Researcher: The target is a cation transporter from the Bacteroidota/Chlorobiota group, possibly just one domain: MTEILSISGMSCQGCVASVQKAISRLPVEKAEVEIGKAMVEFDESKVTHHQLVEVIEDAGFEVAATW

The starting nanobody, numbered sequentially rather than by an antibody scheme, is: QVQLVESGGGLVQAGDSLRLSCAASGRTDSINIMAWFRQAPGKEREFVAAIVWSFGNTYYADSVRGRFTISKDNAKNTVNLRMNSLKSEDTAIYYCAASNLGYVDYYREEGFYQYWGQGTQVTVSS

A model of the two together, with the target as the first chain:
Amino acid sequence: MTEILSISGMSCQGCVASVQKAISRLPVEKAEVEIGKAMVEFDESKVTHHQLVEVIEDAGFEVAATW
Amino acid sequence: QVQLVESGGGLVQAGDSLRLSCAASGRTDSINIMAWFRQAPGKEREFVAAIVWSFGNTYYADSVRGRFTISKDNAKNTVNLRMNSLKSEDTAIYYCAASNLGYVDYYREEGFYQYWGQGTQVTVSS
Repeated sequence: MTEILSISGMSCQGCVASVQKAISRLPVEKAEVEIGKAMVEFDESKVTHHQLVEVIEDAGFEVAATW
Repeated sequence: QVQLVESGGGLVQAGDSLRLSCAASGRTDSINIMAWFRQAPGKEREFVAAIVWSFGNTYYADSVRGRFTISKDNAKNTVNLRMNSLKSEDTAIYYCAASNLGYVDYYREEGFYQYWGQGTQVTVSS
């Protein structure tokens, strides 16, 4: 599964690195991060949407609702 | 609100190349993926190619892989479709589409896309 997450609170290059590091705590297959967005490839049996949101928010950022 | 305008369609001969462009305007920062679809006379609209807006990943229908190339010009907010080795079966109206949805695995499905252009005609004569 591939999901693009919209992330607020990312205003600098250091924020991109922080989000990347947060996502790397999970066994995702691939993650790319830019200011305001992350694209994450993961196996639904190993990683859930809630876990992705949780690690990003624990790092101090906010994930926008995907509608 | 996102507006999409296609250009570059026309009449060409089999074996020729053609370049389509899709200009995006409005709230383009909300776009996650853009795609080209096409509809041949008497057929349902079908997926052709897609590009992930921010990250650049590309996807192609099997019928066009190796012949068509989708690309994005970040400075101009445009998506291009270079069509090489055109065949009569490529004759169709080509539509640009955009989606702001996050689960991009659905990129082949029409319902995934919220914004559509008016279409540009491509005719390949044999």

How does it sit?

Modeller: All structures and outcomes here are computed predictions, not measurements. CDR3 runs along the target's first strand, with binder Gly102 and Val104 forming backbone hydrogen bonds to target Ile4 and Thr2. Binder Tyr103 lies against target Met1 and Glu3, and binder Asp105 hydrogen-bonds to the target's Thr2 backbone. In CDR2, Phe55 covers target Glu32, Val33, Glu34, Lys37, Ala38 and Met39. In CDR1, Asn32 and the Ile31 backbone hydrogen-bond to target Lys37.

Researcher: What does the first step, S54K+F55R in CDR2, do?

Modeller: It makes binding less likely, by the model, so the starting design stays. No reliable pose emerges. Positive charges might seem suited to target Glu32 and Glu34, but that patch also holds Lys37 and nonpolar residues, which may prefer the phenyl ring.

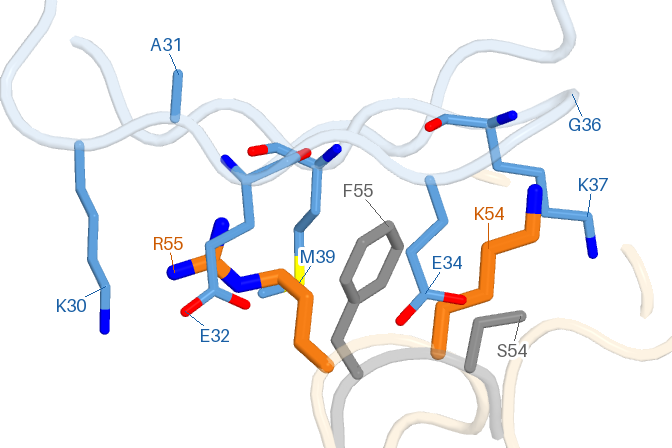
S54K+F55R laid onto the earlier pose, old side chains gray and new orange, with target Glu32, Glu34, Lys37 and Met39 in blue. These views use one predicted model apiece and draw its polar contacts as dashes; the text follows the consensus of the predictions, so the two can differ.

Researcher: And L101G+Y103V in CDR3?

Modeller: The model finds this more likely to bind, making it the best design so far. Binder Leu101 only grazed target Trp67, and glycine has no lasting contact. Binder Val103 keeps target Met1 but gives up Glu3, while binder Asp105 stops resting against target Thr2. These losses don't explain the gain.

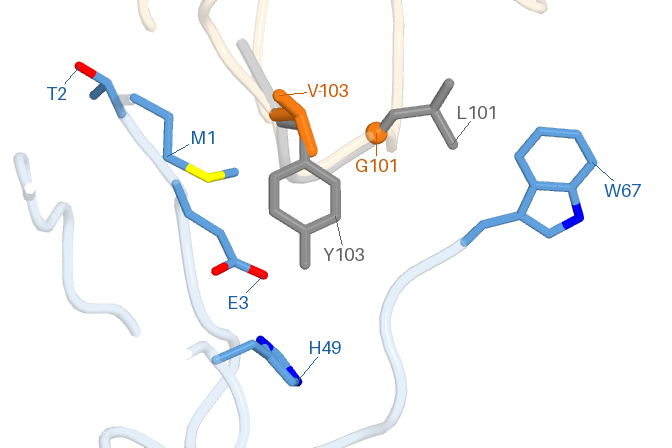
L101G+Y103V with target Met1, Glu3 and Trp67.

Researcher: What about N100L+D105V?

Modeller: Binding becomes far less likely, by the model, and the pose is uncertain. Binder Asn100 had no stable contact, whereas Asp105 touched target Met1 and bonded to the Thr2 backbone. Valine's side chain cannot hydrogen-bond, a plausible cause.

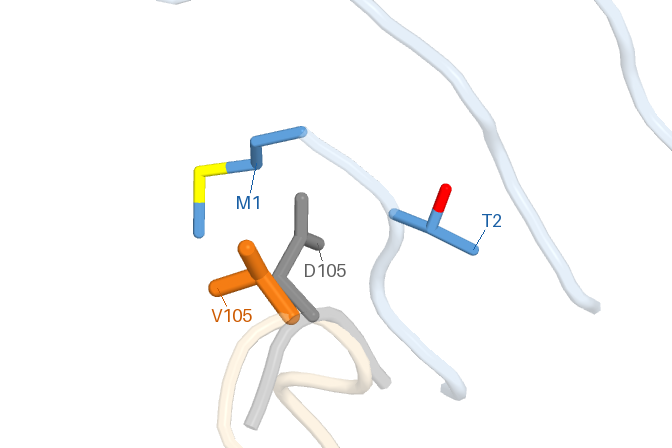
D105V beside target Met1 and Thr2.

Researcher: And N100L+V103F?

Modeller: Predicted binding is about as likely as before, so neither change is kept. Binder Leu100 stays out of contact, and Phe103 adds target Glu3 to Met1 without evident benefit. Tolerance of N100L here points to D105V as the previous step's problem.

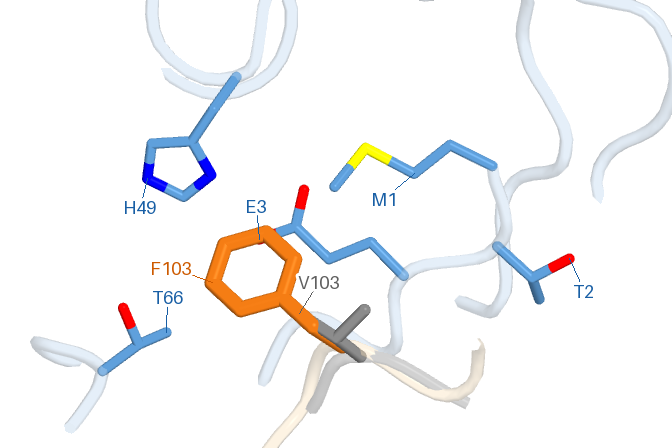
V103F near target Met1 and Glu3.

Researcher: How does S54A+F55I fare?

Modeller: It is far less likely to bind, by the model, with no dependable placement. In the best design so far, binder Ser54 hydrogen-bonds to target Glu34. Alanine lacks that hydroxyl, and branched isoleucine probably covers less surface than the flat ring.

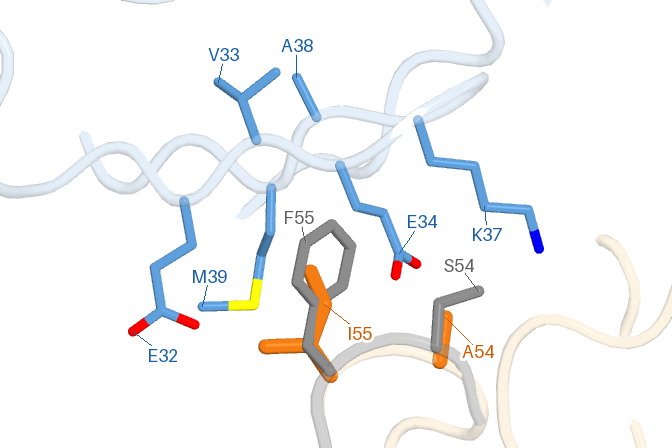
S54A+F55I with target Glu32, Glu34, Lys37 and Met39.

Researcher: What happens with S54Y+D105L?

Modeller: The modelled chance of binding falls sharply, and no pose is convincing. Leucine cannot reproduce aspartate's polar contact with target Thr2, and tyrosine may be too bulky beside target Glu34. Either could be responsible.

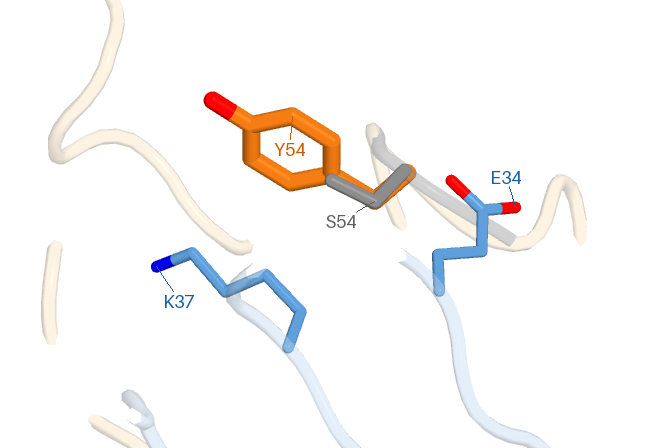
S54Y beside target Glu34 and Lys37.

Researcher: And N32D+G102W, across CDR1 and CDR3?

Modeller: Much less likely to bind, by the model, which cannot place it reliably. Binder Asn32 touched target Ile4 and bonded to Lys37. Aspartate may sit poorly against the nonpolar isoleucine, or tryptophan may crowd the backbone pairing that binder Gly102 made.

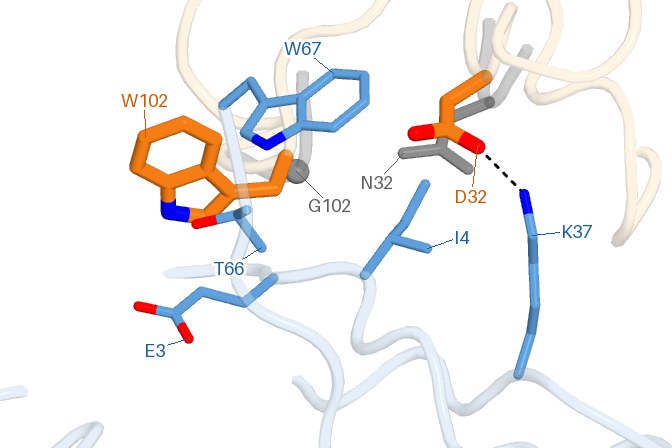
N32D+G102W with target Glu3, Ile4, Lys37 and Trp67.

Researcher: What about N32S+G102R at the same positions?

Modeller: This is predicted to be less likely to bind. Binder Arg102 keeps the backbone pairing, adding a salt bridge to target Glu3 and a hydrogen bond to His49. Binder Ser32 still touches target Ile4 but loses the Lys37 bond. That loss, or the cost of confining arginine, may outweigh the contacts gained here and elsewhere.

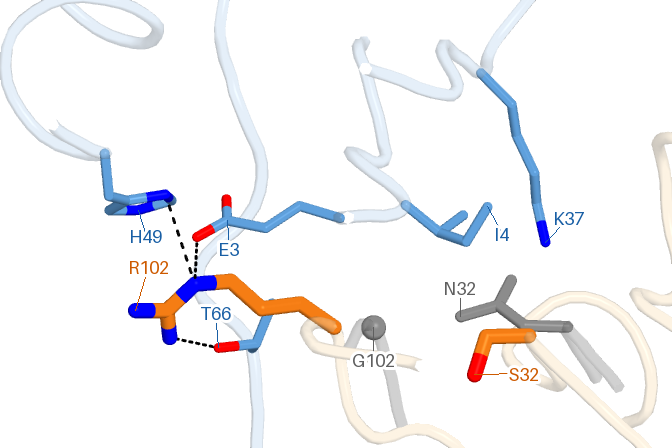
N32S+G102R with target Glu3, Ile4, Lys37 and His49.

Researcher: How does V103R+G111D in CDR3 compare?

Modeller: By the model, it is less likely to bind. Binder Arg103 reaches target Glu3 as well as Met1, though without a salt bridge, and binder position 111 remains out of contact. The contacts offer no clear cause.

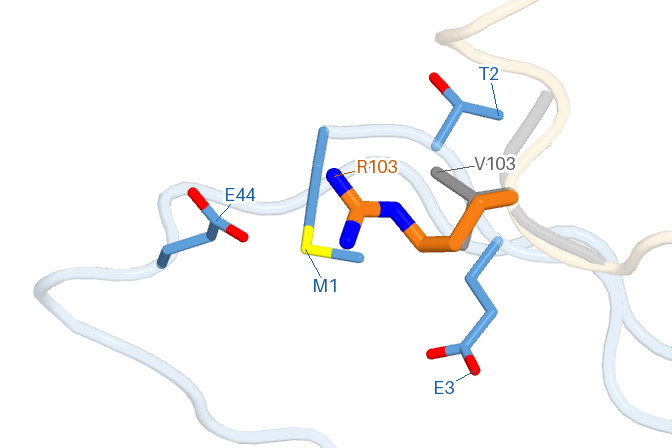
V103R near target Met1, Glu3 and Glu44.

Researcher: And G102H+D105Y?

Modeller: The prediction makes binding far less likely and leaves the pose unresolved. Both replaced residues hydrogen-bonded to the target's first strand. Two rings may disturb that arrangement, and losing binder Asp105 is again a suspect.

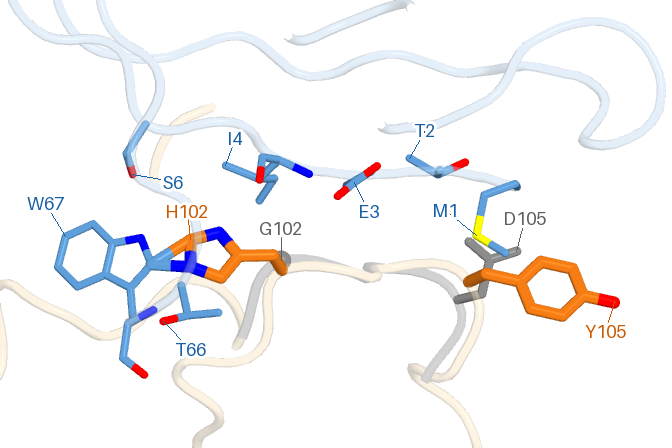
G102H+D105Y along target Met1, Thr2, Glu3 and Ile4.

Researcher: What does N57P+G102M do?

Modeller: It is more likely to bind, by the model, and both changes carry forward. Binder Met102 retains the backbone bond to target Ile4 and settles against Glu3, His49 and Thr66, where a flexible, uncharged chain seems to fit. In CDR2, Asn57 only brushed target Glu32 and Met39, while proline rests against Met39. Either change could supply the gain.

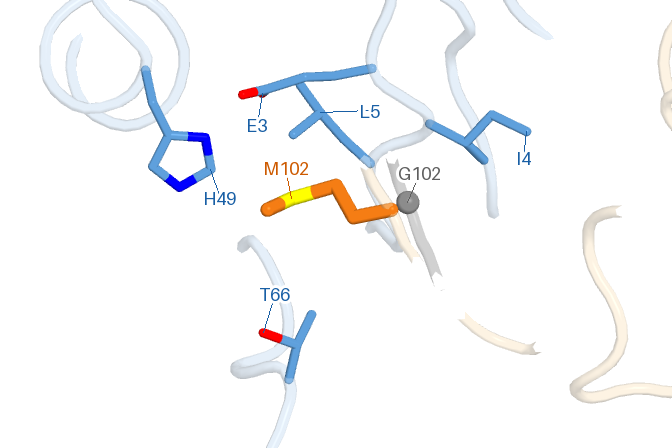
G102M among target Glu3, Ile4, His49 and Thr66.

Researcher: And M34V+S54V?

Modeller: Modelled binding becomes more likely, and this is now the best design so far. Binder Val54 trades serine's hydrogen bond to target Glu34 for close packing, suggesting that bond is dispensable. Binder position 34, in CDR1, has no persistent target contact either way, though it could help indirectly.

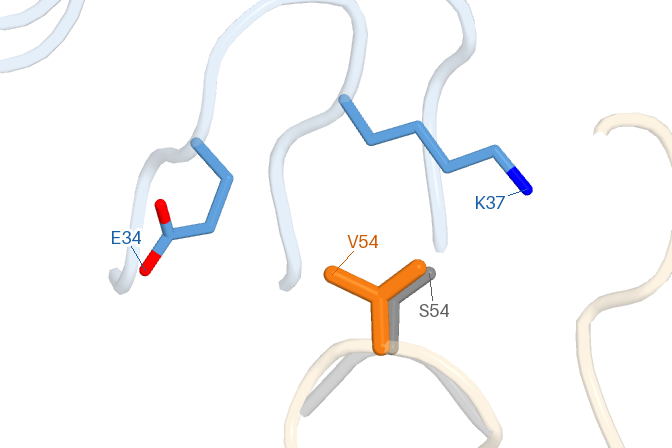
S54V beside target Glu34 and Lys37.

Researcher: What comes of S30T+Q114N?

Modeller: The predicted likelihood of binding is essentially unchanged, so the pair is dropped. Binder Thr30 skims target Lys37 as serine did, and binder position 114 stays outside the interface.

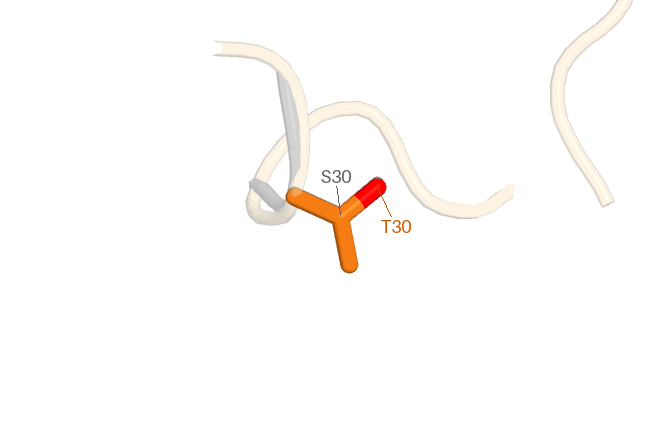
S30T, with no target residue close enough to draw.

Researcher: And N32H+M102G?

Modeller: That is far less likely to bind, by the model. Binder Gly102 keeps the backbone pairing but leaves target Glu3, His49 and Thr66. Binder His32 touches target Ile4 and Lys37, but hydrogen-bonds to Ser6 instead of Lys37. Both shifts may matter.

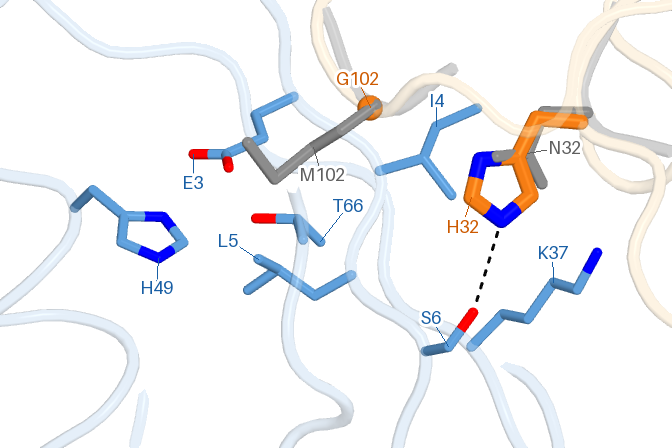
N32H+M102G with target Ile4, Ser6, Lys37 and His49.

Researcher: How about I31V+F55R?

Modeller: The model rates binding much less likely and finds no trustworthy pose. Binder Ile31 bonded to target Lys37 through its backbone, which valine could also do, so replacing the ring with charged arginine is the likelier cause.

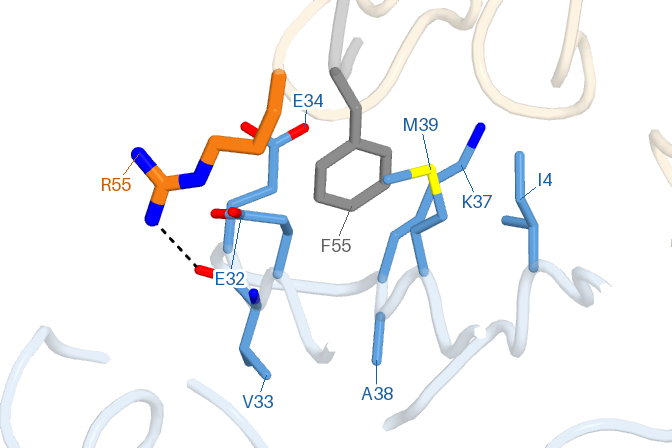
F55R with target Glu32, Glu34, Lys37 and Met39.

Researcher: And N32Q+M102S?

Modeller: Binding is far less likely in the prediction. Binder Gln32 preserves the contacts with target Ile4 and Lys37, although binder Ile31 loses its bond to that lysine. Binder Ser102 keeps only the backbone pairing. As with glycine, lost methionine packing is a plausible cause, but binder Asn32 changes in both steps.

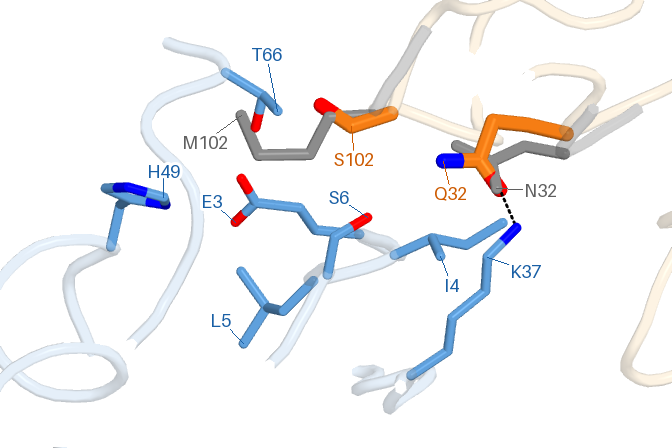
N32Q+M102S with target Glu3, Lys37, His49 and Thr66.

Researcher: What does F55I+D105N give?

Modeller: A design far less likely to bind, by the model. Binder Ile55 misses target Val33 and Glu34, while binder Asn105 keeps the bond to target Thr2 but leaves Met1. The backbones of binder Asp29 and Ile31 also release target Lys37, suggesting a wider disturbance.

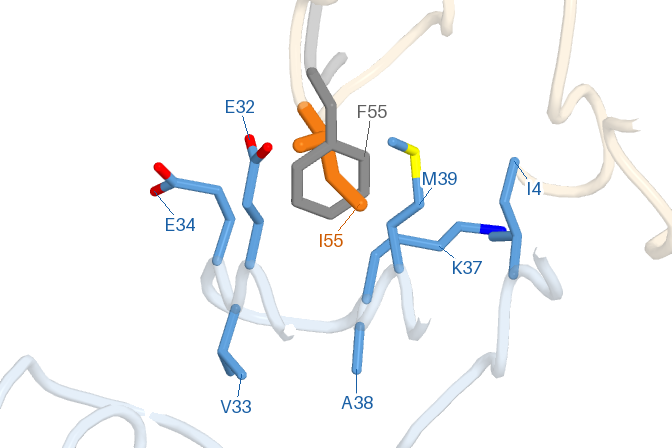
F55I with target Glu32, Val33, Glu34 and Met39.

Researcher: And S30I+F55A?

Modeller: The computed chance of binding drops steeply. Binder Ile30, like serine, hardly meets target Lys37. Binder Ala55 retains only target Glu32 and Met39, so a methyl group appears too small for this patch, even with binder Val54 now reaching Met39.

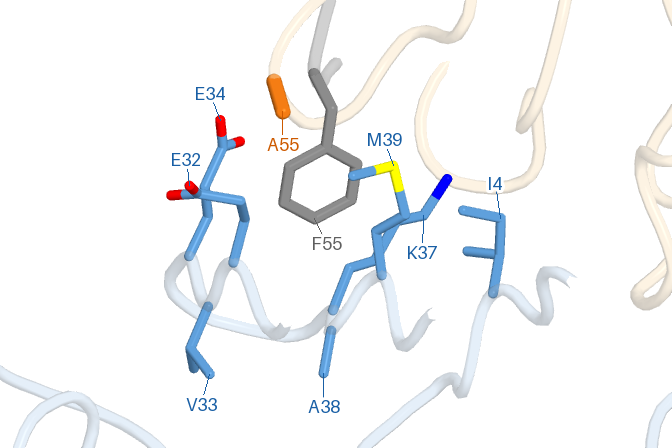
F55A with target Glu32, Lys37 and Met39.

Researcher: Which design comes out best overall?

Modeller: The one carrying M34V+S54V+N57P+L101G+G102M+Y103V: QVQLVESGGGLVQAGDSLRLSCAASGRTDSINIVAWFRQAPGKEREFVAAIVWVFGPTYYADSVRGRFTISKDNAKNTVNLRMNSLKSEDTAIYYCAASNGMVVDYYREEGFYQYWGQGTQVTVSS

By the model, it is far more likely to bind than the start, with moderate confidence in its interface.

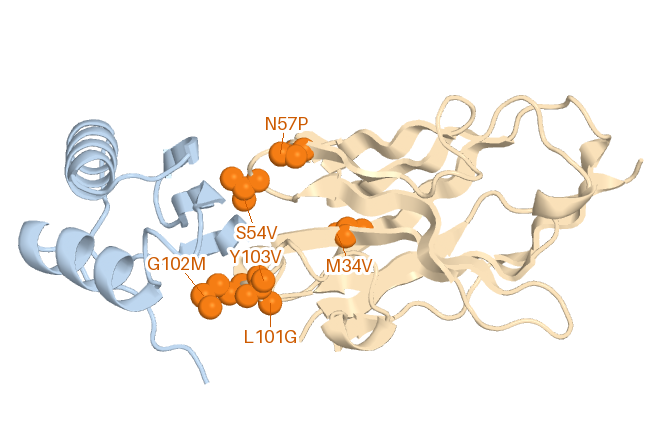
The whole final complex, target pale blue and binder pale orange, with changed side chains as orange spheres.

Researcher: What does this target want from a binder?

Modeller: The predictions favor backbone pairing from binder positions 102 and 104 to target Ile4 and Thr2, with binder Asp105 holding that strand's end. They favor the broad, nonpolar ring of binder Phe55 over the patch around target Val33 and Met39, and the small amide of binder Asn32 joining CDR1 backbone bonds to target Lys37.

Around these, they favor a flexible methionine at binder 102, compact valine and proline at 54 and 57, and no more bulk than valine at 103. They discourage replacing binder Phe55, Asp105 or Asn32, shortening Met102, or adding positive charge merely because target glutamates are nearby. Since the changes all come in pairs, each single-residue preference remains an inference.